User: A site made mostly of beta strands asks a binder to satisfy backbone hydrogen bonds while covering greasy side chains set among charged ones. How does a nanobody manage that on this Fibulin C-terminal Ig-like domain-containing protein from Panagrolaimus?

Target: MKQCYPMDHFCLGNFTKEIIYQFAAIPTIKKVIKPLDVSKIKVHMSIPFSVEYILDRRNQNHFVVEQKENLGIIKLKAPIIGPAVEIIRLHINTKSRTQTLLAHNVAFIEVHVSRFAF

Starting nanobody: QVQLVESGGGLVQAGGSLRLACIASGRISSRYAMAWFRQAPGKEREFVAAISLSDGKTYYGESVKGRFTISRDNAKNTVYLQMNRLKPEDTAVYFCAALFGLSSPNIIIEMGGFWGQGTQVTVSS

The two are predicted to dock like this:
Amino acid sequence: MKQCYPMDHFCLGNFTKEIIYQFAAIPTIKKVIKPLDVSKIKVHMSIPFSVEYILDRRNQNHFVVEQKENLGIIKLKAPIIGPAVEIIRLHINTKSRTQTLLAHNVAFIEVHVSRFAF
Amino acid sequence: QVQLVESGGGLVQAGGSLRLACIASGRISSRYAMAWFRQAPGKEREFVAAISLSDGKTYYGESVKGRFTISRDNAKNTVYLQMNRLKPEDTAVYFCAALFGLSSPNIIIEMGGFWGQGTQVTVSS
């Protein structure tokens, strides 16, 4: 599904939604004292841009995304007891210097949680 | 586990050429793109070039467009970066990567995948 603001003709003409699939594996972590890195995403462009990383609401119980400039870091913030598979849906909005939406991508990250605790 | 090894770096005079190679230890899924990045001391890693393994489309950073060419030899599991008309500002460690997440010709999403150890390129004036 294309996600552009109304009347944003640049985005509508150049928008490409792509489903990006990645695997990650983590052990069971019975107690999460501080958020732990699960996956990292970075956007690159040849022109000035900003990026917004939005974690799907269904993933917000166990995960958080922290952002440093163009780097997004998905972190585990609450325990998940394995064996389990969690599908993270991350929205990636790339914007121009004038805040025009240049692209909306949806990344799917399949997180495999091992039964073996750390 | 596929490993990536870069080669071909070295010292070259400004205006010269170098050809980098990235050799994969095994077959890499067509879902990946192969990419070159570079990092100069004290700077963030910069996208240089990429080639989609599914359709062969190529992508270039603005600062190298027209001077660098990425290509691929599927039979050898190798991706090349031909670097022409080199400038001192091209001096960096060059990394090969296999990445998911090509979005469009001008937007590269680095997510997941695996990286080589890097090869130094030094361009003297």

Expert: Its CDR3 loop pairs backbone to backbone with target Lys42 and His44 and lays hydrophobic side chains alongside. Numbering runs sequentially along each chain. All structures and outcomes here are model predictions, untested by experiment.

User: In the binder, Leu102 grazes target Glu18, Ile107 rests on target Met45 and Thr94, and Met111 covers an isoleucine-rich patch. Would you keep the L102I, I107W, M111R mutant?

Expert: Drop it; predicted binding suffers badly, and no reliable pose emerges. Burying arginine's charge may be costly, though any of the replacements could contribute.

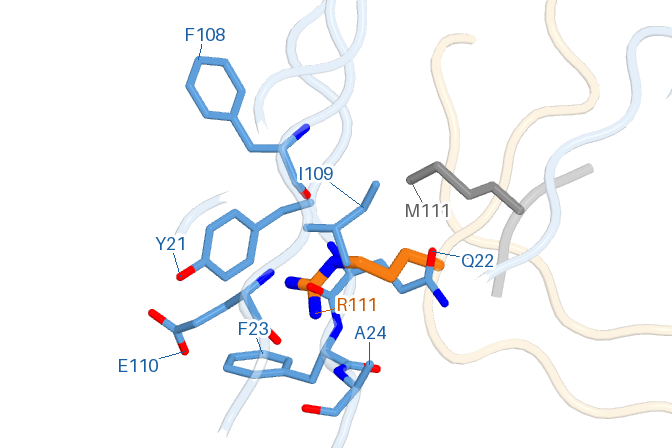
M111R overlaid on the earlier pose near target Gln22 and Ile109, with the old side chain gray, the new orange and target residues blue. Throughout, dashed lines are the polar contacts of just the one model drawn; only those that persist from model to model count as bonds in the text.

User: Binder Phe100 skims target Ile20 and Tyr21. Binder Ile108 and Glu110 pair with target His44 and Lys42, and Glu110 makes further contacts with both. Do F100W, I108L and E110D leave binding better or worse?

Expert: Better, as modelled, so this becomes the baseline. Both backbone pairings persist, although Asp110 loses the extra contacts. Trp100 settles against target Ile20, and binder Leu102 gains packing, which may explain the improvement.

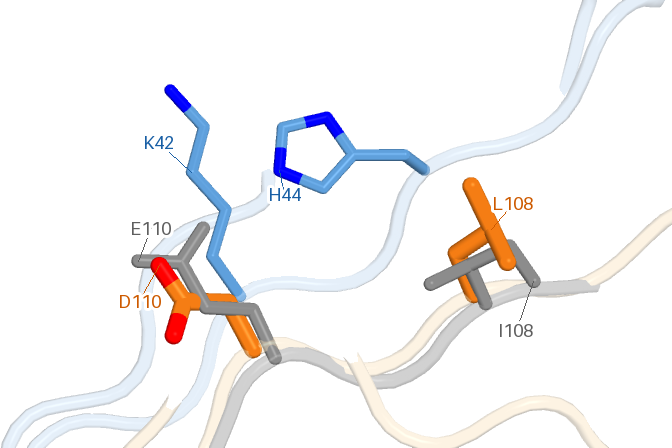
E110D and I108L beside target Lys42 and His44.

User: Binder Leu102 now contacts target Glu18, Ile20 and Asn105, Ser103 hydrogen-bonds to that glutamate, and Leu108 pairs with target His44. Should L102Y, S103G and L108I strengthen or weaken binding?

Expert: They are predicted to weaken it greatly. The pairing survives, but Tyr102 retains only target Glu18 and Gly103 lets go. Lost hydrogen bonds and a floppier loop are plausible causes.

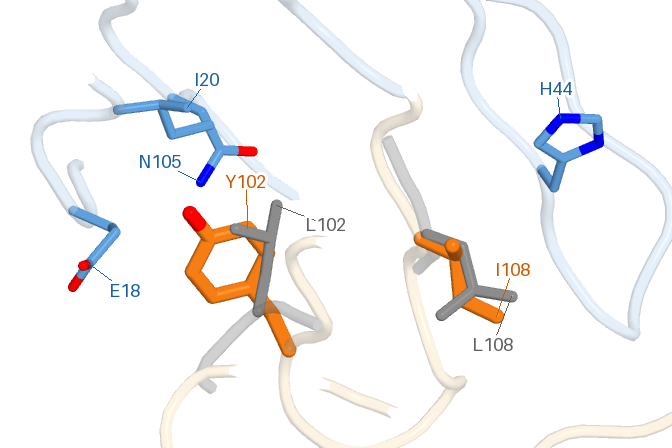
L102Y and L108I with target Glu18, Ile20, His44 and Asn105.

User: Binder Asp110 bonds to target Lys42 through its backbone. Would you keep D110V?

Expert: Drop it; predicted binding falls sharply, with no dependable pose. The side chain evidently matters too, perhaps because negative charge suits the nearby lysine.

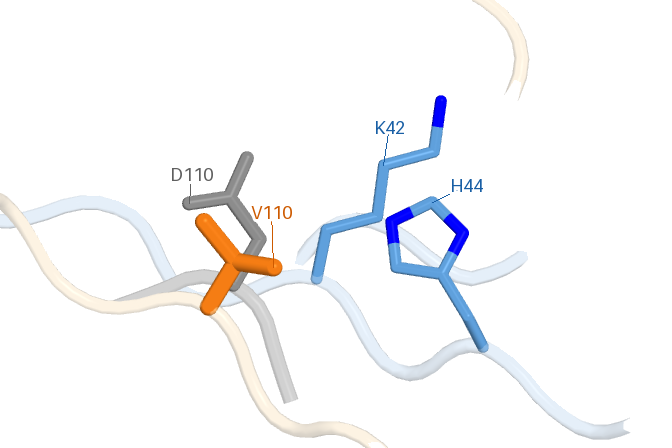
D110V near target Lys42 and His44.

User: Binder Ser103 holds target Glu18, Ile107 meets target Met45 and Thr94, and Leu108 pairs with target His44. Is binding better or worse with S103E, I107Y and L108W?

Expert: Far worse in the prediction, which cannot place the binder confidently. Repulsion between glutamates or crowding by the rings could be responsible.

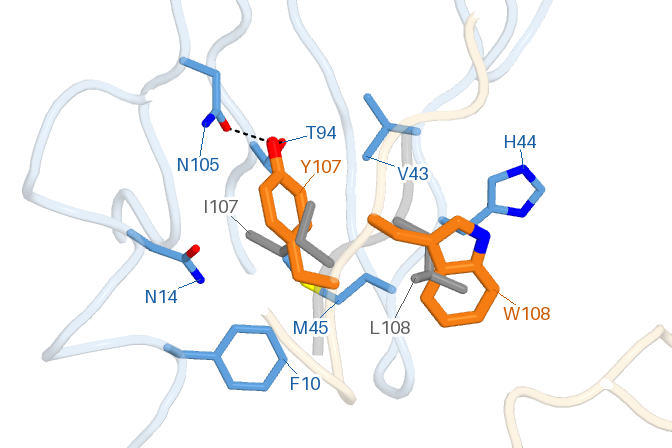
I107Y and L108W near target His44, Met45 and Thr94.

User: Binder Arg31 brushes target Ile19, while Leu102 lies against target Glu18, Ile20 and Asn105. Do R31V and L102K strengthen or weaken binding?

Expert: They are predicted to weaken it severely, leaving no trustworthy pose. Lysine may substitute poorly for leucine's nonpolar packing, even beside a glutamate, but its effect isn't isolated.

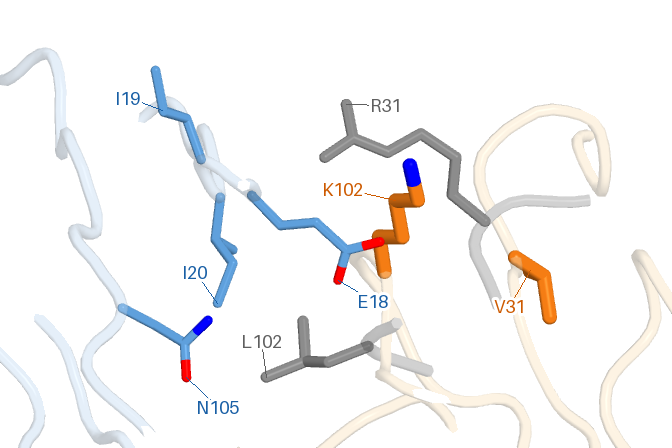
L102K and R31V overlaid on the earlier pose near target Glu18, Ile19 and Ile20.

User: Binder Met111 covers target Ile20, Gln22, Ile41, Ala107 and Ile109. Keep M111F or drop it?

Expert: Either way; predicted binding hardly shifts, so the baseline retains methionine. Phenylalanine holds those contacts and adds target Tyr21, while binder Ile109 reaches target Ile41. The patch seems to accept a ring without rewarding it.

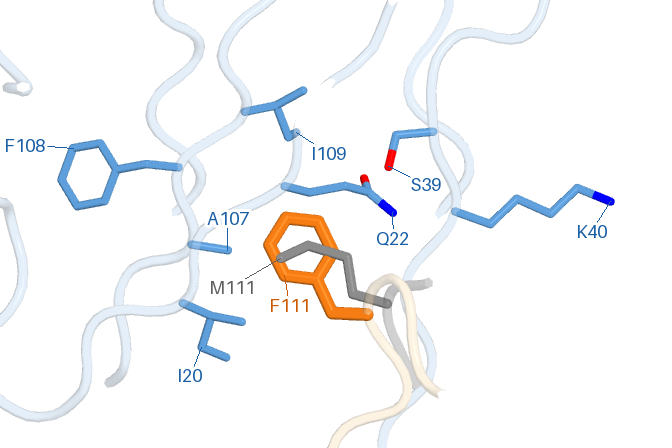
M111F among target Ile20, Gln22, Ala107 and Ile109.

User: Tell me how L108N with D110A fares, replacing the residues paired with target His44 and Lys42.

Expert: Computed binding is much worse, and the pose is uncertain. Losing aspartate may hurt as it does with valine, and asparagine may support the strand poorly.

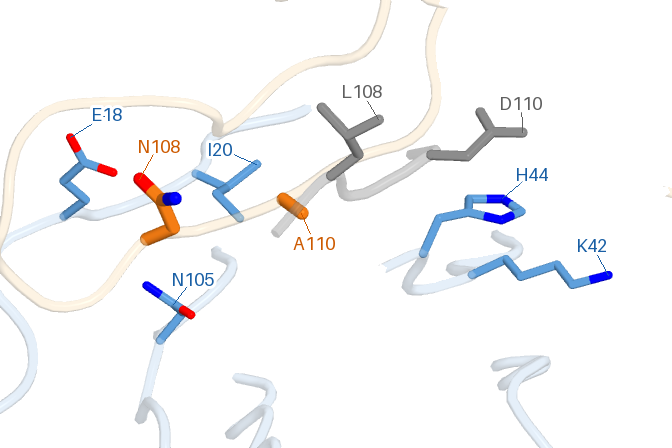
D110A and L108N overlaid on the earlier pose beside target Lys42 and His44.

User: Binder Asp110 pairs with target Lys42, and Gly112 just reaches target Gln22. Should D110E with G112T strengthen or weaken binding?

Expert: It is predicted to weaken it greatly, with no settled pose. Glutamate fits in the starting design, so suspicion leans toward threonine, which may crowd the loop or restrict its backbone.

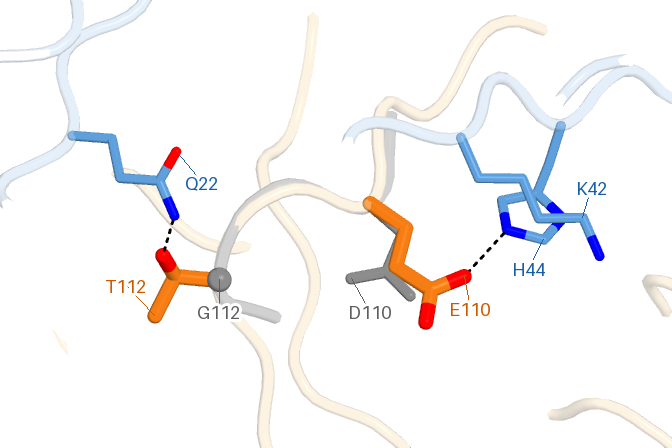
D110E and G112T near target Gln22, Lys42 and His44.

User: Binder Arg31 grazes target Ile19, Asn106 skims target His44 through Ser46, and Leu108 pairs with that histidine. Would you keep R31A, N106V and L108M?

Expert: Drop them; expected binding suffers heavily. Ala31 has no stable contact, Val106 still skims, and Met108 adds packing to its pairing. These contacts don't explain the loss.

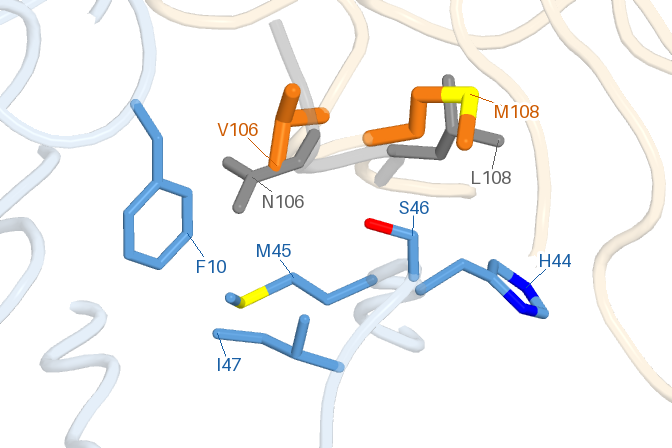
N106V and L108M beside target His44, Met45 and Ser46.

User: R31T and M111I replace the arginine near target Ile19 and the methionine on the hydrophobic patch. Better or worse?

Expert: Better by prediction, and both join the baseline. Thr31 makes no lasting contact, Ile111 touches only target Gln22, Ile41 and Ile109, and binder Leu102 loses some packing. Isoleucine's preference for strands may help, but neither replacement can take sole credit.

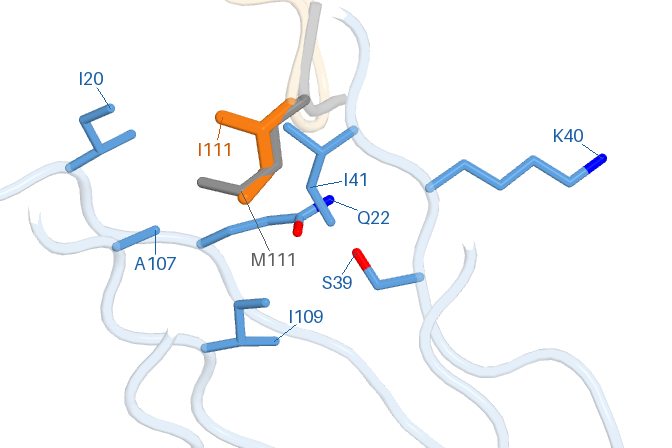
M111I against target Gln22, Ile41 and Ile109.

User: Binder Trp100 now lies on target Glu18, Ile20 and Asn105, and Leu108 still pairs with target His44. Do W100F and L108I strengthen or weaken binding?

Expert: They are predicted to weaken it markedly. The pairing remains, while Phe100 sits on target Ile20, Tyr21 and Gln22. Tryptophan's reach, leucine's shape or both may matter.

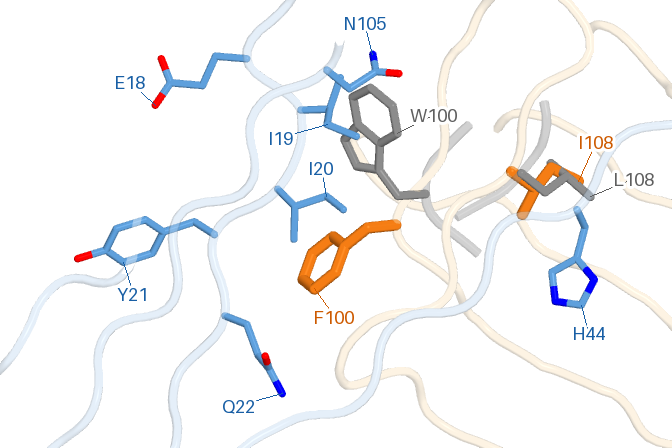
W100F and L108I with target Ile20, Tyr21, His44 and Asn105.

User: Binder Tyr59, in CDR2, has no consistent target contact. Keep Y59W or drop it?

Expert: Keep it; predicted binding improves, making this the baseline. Trp59 lightly touches target Ser46, and binder Ile107 gains target Val43. The larger ring may subtly adjust how the nanobody sits.

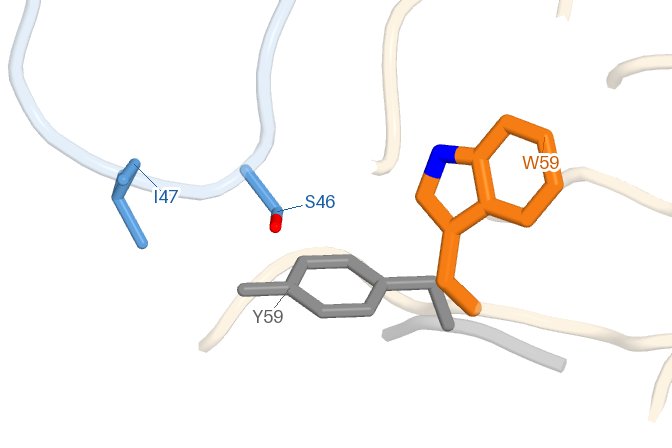
Y59W near target Ser46 and Ile47.

User: Binder Ser104, in CDR3, lacks a steady partner. Does S104Y leave binding better or worse?

Expert: Neither; modelled binding looks about equal, and the baseline stands. Tyr104 leans on target Phe15, perhaps too peripheral a contact to help.

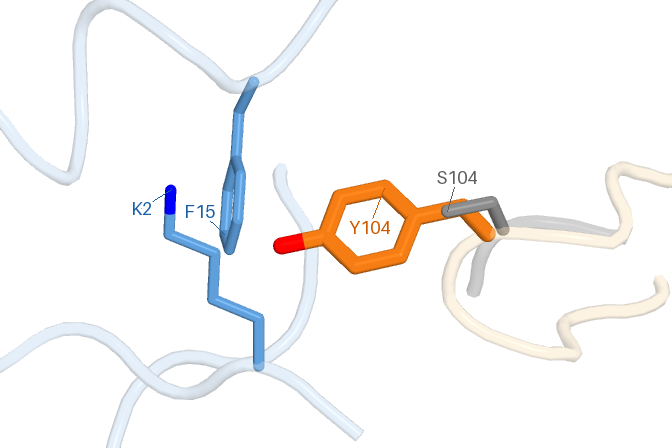
S104Y near target Lys2 and Phe15.

User: Binder Leu53 and Lys57, in CDR2, make no regular target contact. Do L53W and K57S strengthen or weaken binding?

Expert: Neither; predicted binding stays about the same, probably because neither new residue engages the target. The baseline is unchanged.

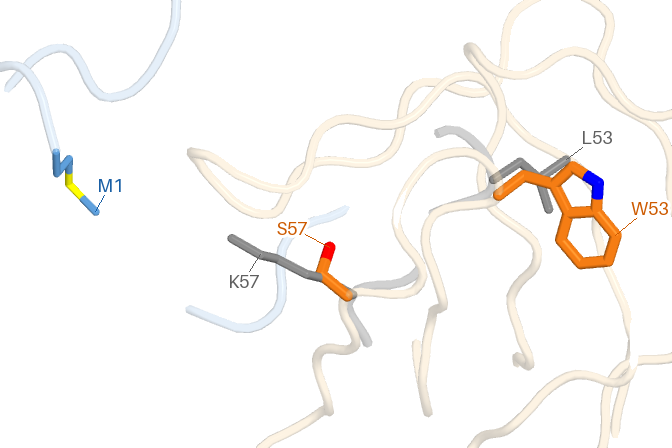
K57S and L53W with target Met1.

User: Binder Ile109 contacts target Val43, Ile92 and Asn105, Asp110 pairs with target Lys42, and Ile111 covers the hydrophobic patch. Would you keep I109E, D110I and I111Y?

Expert: Drop them; predicted binding suffers greatly, with no credible pose. They disrupt the strand's nonpolar, charged, nonpolar alternation, probably pushing a carboxylate into greasy surroundings.

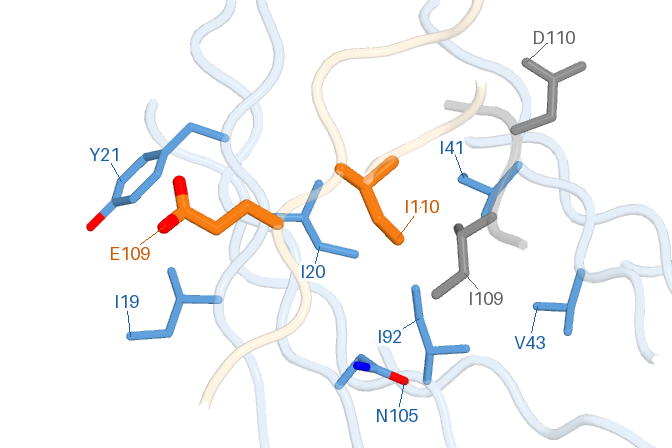
D110I and I109E overlaid on the earlier pose near target Val43, Ile92 and Asn105.

User: Binder Trp100 now rests on target Asn105, while Leu108 and Asp110 supply the backbone pairing. Is the W100F, L108A, D110Y mutant better or worse?

Expert: Much worse in predicted binding, so the baseline holds. No clear pose emerges. Losing the acid could suffice, though the smaller side chains at the other positions may contribute.

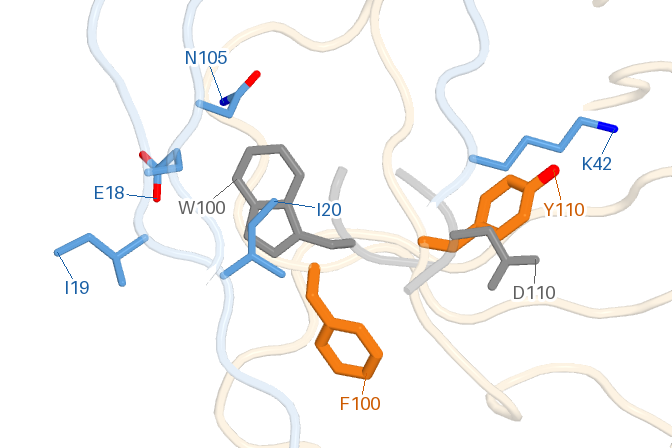
W100F and D110Y near target Ile20, Lys42 and Asn105.

User: Which design comes out best, and what does this target want?

Expert: The best carries R31T, Y59W, F100W, I108L, E110D and M111I. It has a confidently modelled interface and is predicted to bind far better than the start.

Final nanobody: QVQLVESGGGLVQAGGSLRLACIASGRISSTYAMAWFRQAPGKEREFVAAISLSDGKTWYGESVKGRFTISRDNAKNTVYLQMNRLKPEDTAVYFCAALWGLSSPNILIDIGGFWGQGTQVTVSS

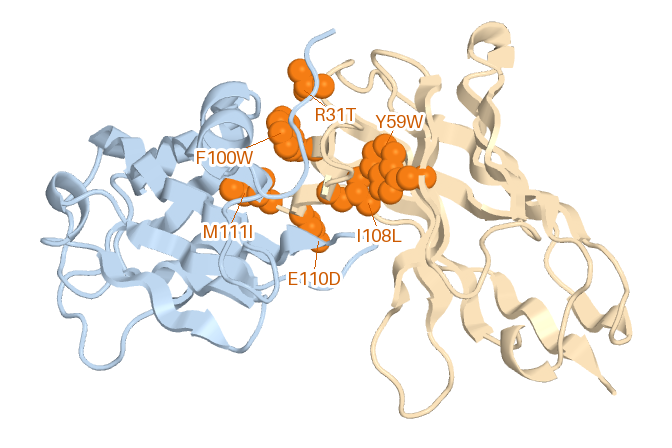
The final complex, with the target pale blue, the binder pale orange and changed side chains as orange spheres.

The predictions favor a CDR3 strand whose Leu108 and Asp110 pair with the backbone of target His44 and Lys42. Around them, binder positions 107, 109 and 111 want hydrophobic side chains, with isoleucines covering target Met45, Val43 and Ile41 respectively. Tryptophan is favored at binder position 59 and, on evidence from combined replacements, so are Trp100, Leu102 and Ser103.

Avoid swapping binder Asp110 for a nonpolar residue. Charges at binder positions 102, 109 or 111 and large rings at 107 and 108 also look risky, although each appears only alongside other replacements. Extra contacts alone don't ensure better predicted binding.